# A nanobody interface on the L,D-transpeptidase YkuD

The surface that this nanobody covers on YkuD, an L,D-transpeptidase from Bacillales, is built mostly of loops. It is rich in lysine and arginine, with acidic, polar and hydrophobic side chains set among them. All structures and outcomes here are computed, and each verdict reflects how a predicted interface is rated, with no laboratory measurement behind it.

Target sequence: MKWILSLLLMLPLWPLQVQAQPQSVKPGDPFIIINKANNKLAFIDDNEVKEILPVGTGKSQELTPEGIFTVKVKAVNPYYRKKNIPGGDPRNPLGSRWIGFDARNTDGRIYGIHGTNQPSSIGKYISNGCVRMHKSDVERLYEKVPIGTKVLITISNEDFKTLAKKNGAIK

Starting nanobody: QVQLQESGGGLVQAGGSLRLSCAASGSSITDYYNGWYRQAPGKQREFVAISDGDKNYYAGSVKGRFTISRDNAKNTVYLQMNSLEPEDTAVYYCNVFNGEENYWGQGTQVTVSA

Residues are numbered sequentially along each chain, without an antibody numbering scheme. Each trial mutates the best design so far, called the reference, and is compared with it.

## CDR1 and CDR2 against the target's loops

Trial 1 combines D31W and Y32W in CDR1, where D31 rests against target K83 and the backbone of Y32 hydrogen-bonds to target K82. The variant ranks far lower than the reference. It has no reliable pose, so no new contacts can be read; two bulky indoles may be hard to accommodate beside these lysines.

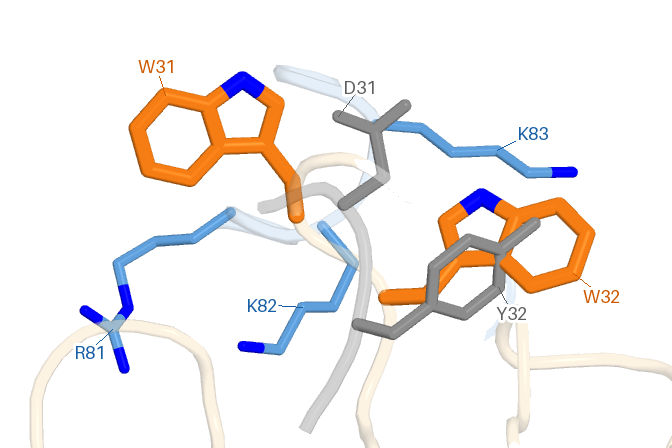
D31W and Y32W beside target R81, K82 and K83, with old side chains in gray, new ones in orange and target residues in blue. Each close-up shows one of several predicted models, with close polar atoms joined by dashes; the text follows the consensus of the predictions, so the two can differ.

Trial 2 pairs Y57T in CDR2 with E101N in CDR3. Y57 lies against target N105, T106 and I110, while E101 forms a salt bridge with target K83. Predicted affinity decreases sharply. The binder can no longer be placed with confidence, and the loss of the ring, the charge or both could be responsible.

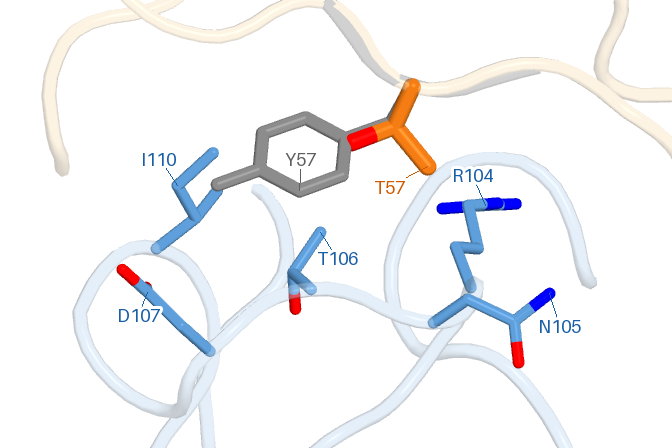
Y57T near target N105, T106 and I110, with the variant laid onto the reference pose.

Trial 3 makes Y57T alone, removing the same ring from target N105, T106 and I110. This too ranks far lower. The pose is again uncertain, which suggests that the starting design depends on the tyrosine's packing.

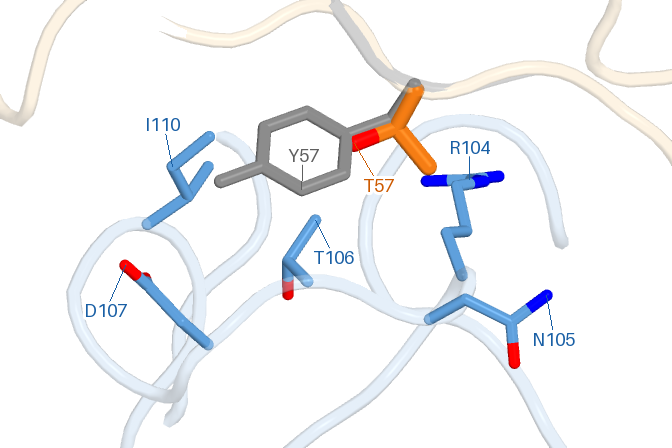
The single mutation Y57T, overlaid on the reference pose beside target R104 to D107 and I110.

Trial 4 introduces T30Y in CDR1 and D52E in CDR2. T30 only grazes target K82, to which the backbone of D52 hydrogen-bonds. The pair is predicted to impair binding severely. No dependable pose emerges; both side chains grow, so crowding near the lysine is possible, but neither can be singled out.

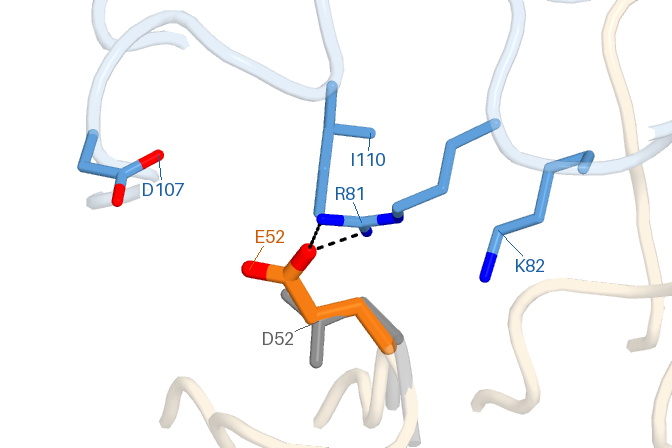
D52E among target R81, K82, D107 and I110.

## CDR3 and the flanking salt bridges

Trial 5 shortens a CDR3 side chain with E100D. The glutamate touches target P93, and its backbone hydrogen-bonds to target N128. The modelled interface deteriorates. D100 keeps the proline contact but loses the hydrogen bond, and binder G99 loses its bond to target R132. A shift of the loop may outweigh the contacts gained elsewhere.

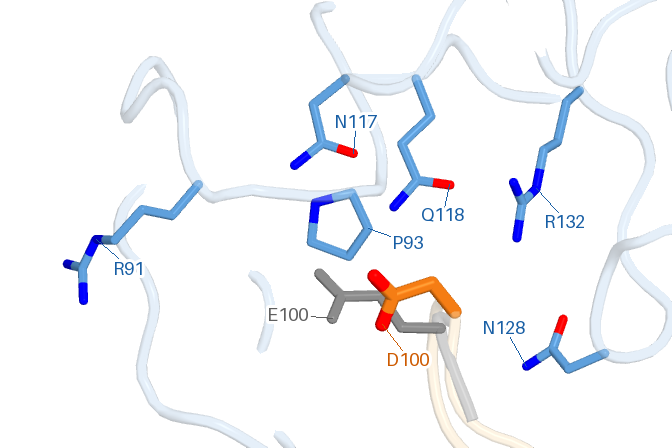
E100D with target P93, N128 and R132 nearby.

Trial 6 alters two salt bridges through K55H and E101D: K55 in CDR2 pairs with target D107, and E101 with target K83. The variant ranks lower. H55 finds no lasting partner, D101 merely brushes target N128, and binder Y33 loses its hydrogen bond to the backbone of target R109. Giving up both bridges with little in return is a plausible cause.

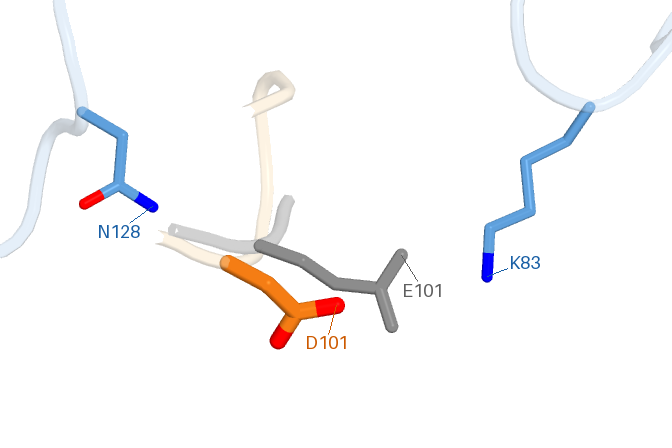
E101D alongside target K83 and N128.

Trial 7 makes G99I in CDR3, where the glycine backbone hydrogen-bonds to target Y80 and R132. Predicted affinity increases greatly, and G99I is carried forward in the new reference. I99 nestles against target Y80, P93 and L94, with backbone bonds to Y80 and N128. In the framework, Y37 and Q44 gain hydrogen bonds to target R104 and Q61, respectively. The branched side chain probably fills a hydrophobic patch that glycine leaves uncovered.

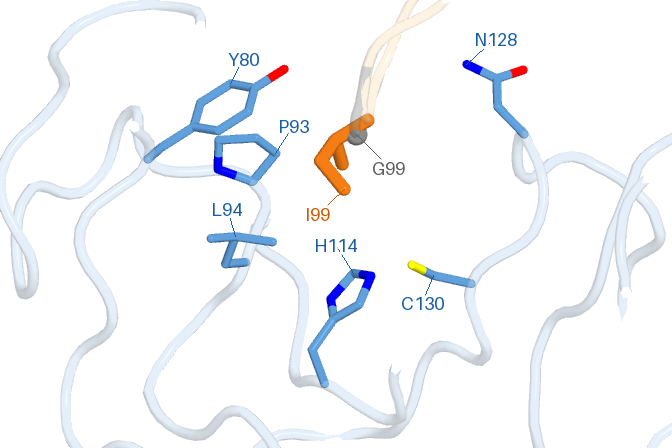
G99I amid target Y80, P93, L94 and N128.

## The CDR1 tyrosines and the edge of CDR3

Trial 8 trims two side chains with Y33T and I50V. Y33 in CDR1 spans target K82 and I110, and I50 in CDR2 also meets I110. Together the mutations are predicted to be very harmful. V50 retains its contact, whereas T33 scarcely reaches K82, so lost packing at position 33 is the likelier explanation, although it is not isolated.

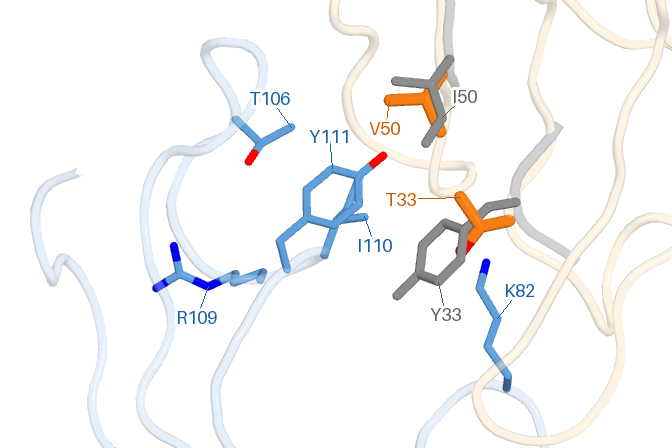
Y33T and I50V facing target K82, I110 and Y111.

In trial 9, Y33P replaces that same tyrosine over target K82 and I110, while N102Y changes a CDR3 residue that contacts target N128. The modelled interface deteriorates markedly. Y102 keeps N128 and adds a hydrogen bond to target K59, but P33 makes no stable contact, and backbone bonds from binder Y32, I99 and E101 disappear. Proline may distort CDR1, or the larger Y102 may displace CDR3.

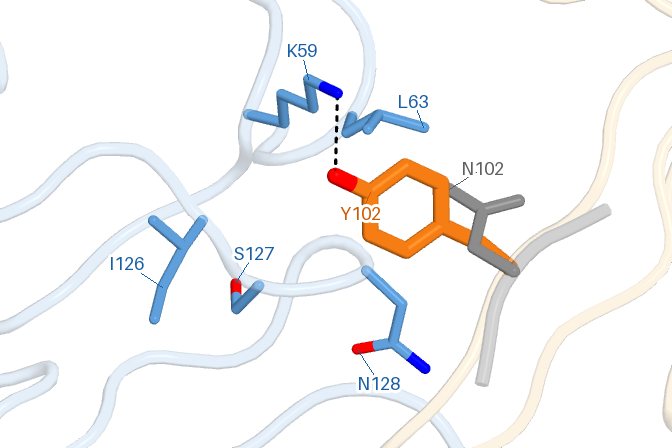
N102Y near target K59, L63 and N128.

Trial 10 applies E100D to the reference containing I99, in which E100 touches target P93 but no longer bonds to target N128. The mutation is predicted to be harmless, with no gain, and is not retained. D100 stays on the proline and forms a salt bridge with target K83. Shortening may cost less here because the backbone bond lost in trial 5 is already absent.

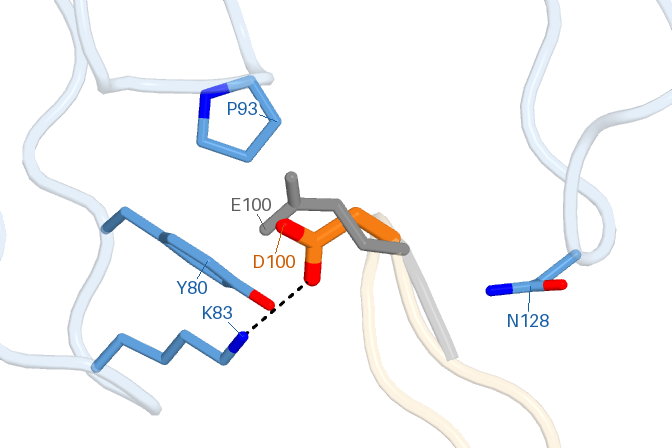
E100D beside target Y80, K83, P93 and N128.

Trial 11 joins Y32P to E100M, changing the residue whose backbone bonds to target K82 and the glutamate on target P93. The design ranks far below the reference. M100 still touches the proline, but P32 has no steady partner, and binder Q44 loses its bond to target Q61. Proline's restricted backbone could reshape CDR1, although removing the acid at position 100 may also matter.

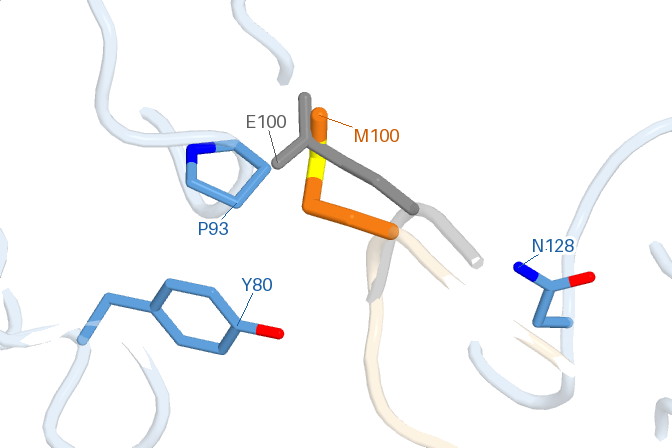
E100M next to target Y80, P93 and N128.

Trial 12 makes D31S and Y33R. In this reference D31 only skims target K82, while Y33 covers target K82 and I110. Predicted affinity is essentially unchanged, and the reference stands. S31 remains peripheral, and R33 contacts I110 and hydrogen-bonds to the backbone of target R109. Binder Y32 loses its bond to K82, while E100 gains a salt bridge with target K83. Arginine, unlike threonine or proline, seems long enough to take over part of the tyrosine's role.

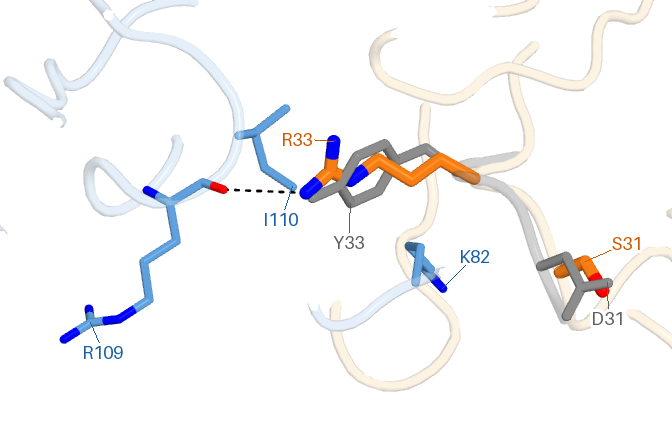
Y33R and D31S with target K82, R109 and I110.

## CDR2 and the rim of the site

Trial 13 returns to Y57T, now with I99 present; the tyrosine still lies on target N105, T106 and I110. The mutation is predicted to improve binding and joins G99I in the reference. T57 touches N105 and hydrogen-bonds to the backbone of target R104, and binder I50 gains contact with target Y111. The contrast with trial 3 suggests that once I99 anchors the complex, a small polar residue can profitably replace the ring.

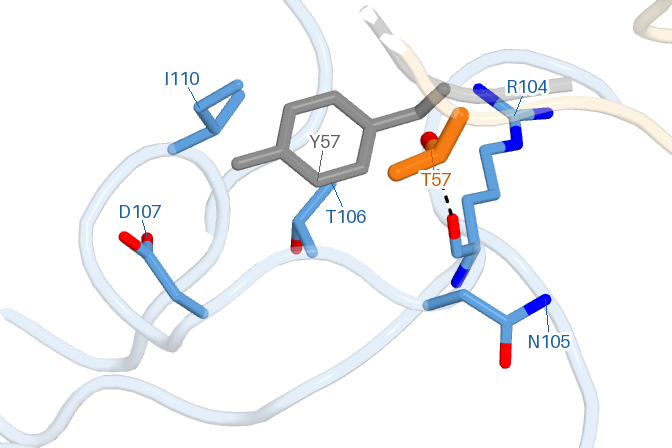
Y57T against target R104, N105, T106 and I110.

Trial 14 removes a hydroxyl with Y58F, at a CDR2 position in marginal contact with target N105. The variant ranks about level with the reference and is not kept. F58 is just as marginal, so the hydroxyl appears to contribute little.

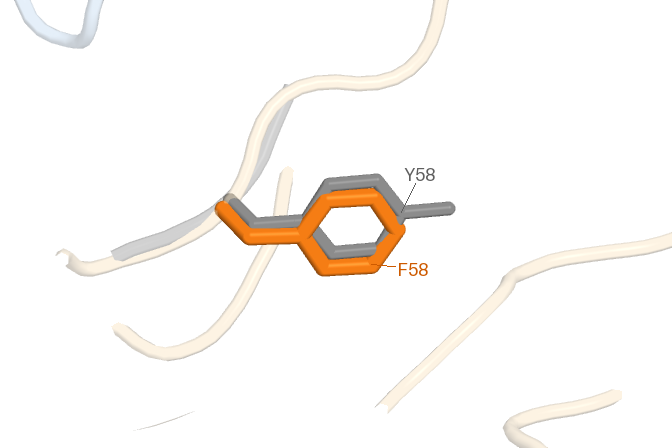
Y58F, with no target residue close enough to be drawn.

Trial 15 places D31F in CDR1, where the aspartate hardly touches target K82. Predicted affinity falls steeply. No trustworthy pose remains, and the slight original contact does not explain so large an effect. Since serine is tolerated in trial 12 and tryptophan accompanies a similar collapse in trial 1, aromatic bulk is a likelier cause than lost charge.

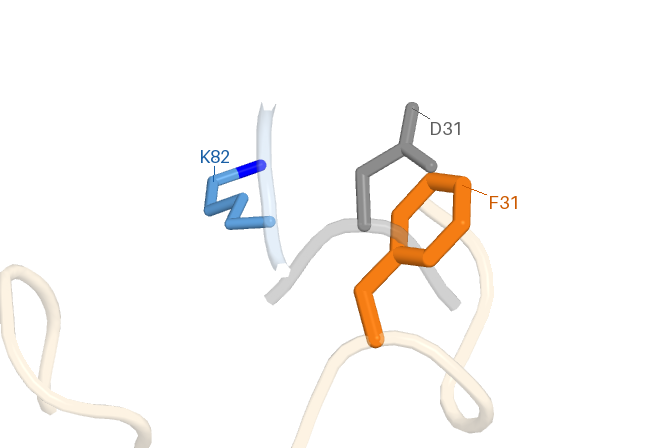
D31F beside target K82.

Trial 16 combines G53D and K55L in CDR2. G53 has no regular contact with the target, and K55 forms the salt bridge with target D107. The modelled interface improves, and both mutations are kept. D53 pairs with target R81, L55 rests on target T106, and binder D52 gains salt bridges with target R81 and K82. Adding an acid and removing a base plausibly suits this positive patch, though the two contributions cannot be separated.

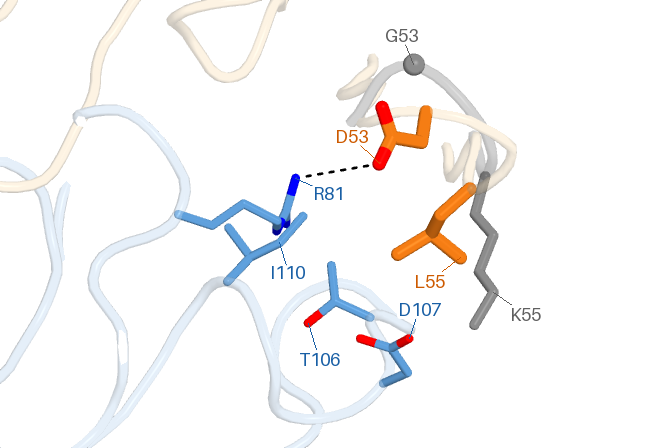
G53D and K55L near target R81, T106, D107 and I110.

## The assembled interface

The best design carries G53D, K55L, Y57T and G99I. It ranks far higher than the starting nanobody, and its interface is predicted with confidence.

Final sequence: QVQLQESGGGLVQAGGSLRLSCAASGSSITDYYNGWYRQAPGKQREFVAISDDDLNTYAGSVKGRFTISRDNAKNTVYLQMNSLEPEDTAVYYCNVFNIEENYWGQGTQVTVSA

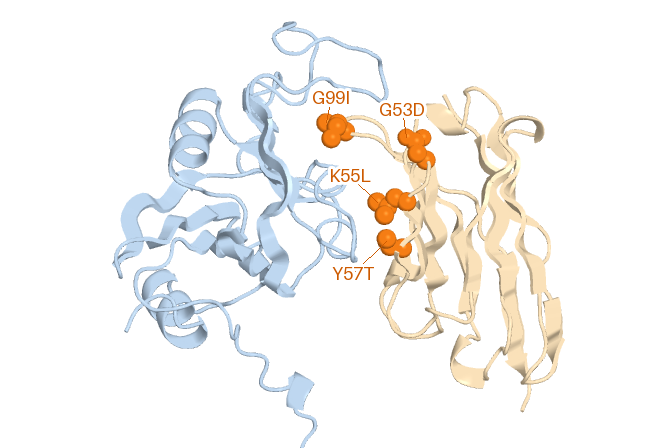
The whole final complex, with the target in pale blue, the binder in pale orange and side chains that differ from the start as orange spheres.

Above all, the predictions favor a hydrophobic side chain, here isoleucine, at binder position 99, seated on target Y80, P93 and L94, with CDR3 backbone bonds to Y80 and N128. They also favor acids facing the target's basic loop: binder D52 and D53 toward R81 and K82, and binder E101 toward K83. Leucine at binder position 55 suits target T106, at least alongside D53. Binder position 33 appears to need a long side chain, tyrosine or arginine, that reaches target I110. At position 57, threonine is favored with I99 present and tyrosine without it. Framework residues Y37, Q44, R45 and F47 complete the modelled footprint on target Q61, E62 and R104, although no trial tests them.

The predictions disfavor aromatic bulk at binder position 31. On the less direct evidence of paired mutations, they also argue against proline at 32 or 33, a short side chain at 33, and enlarging residues 30 and 52 together.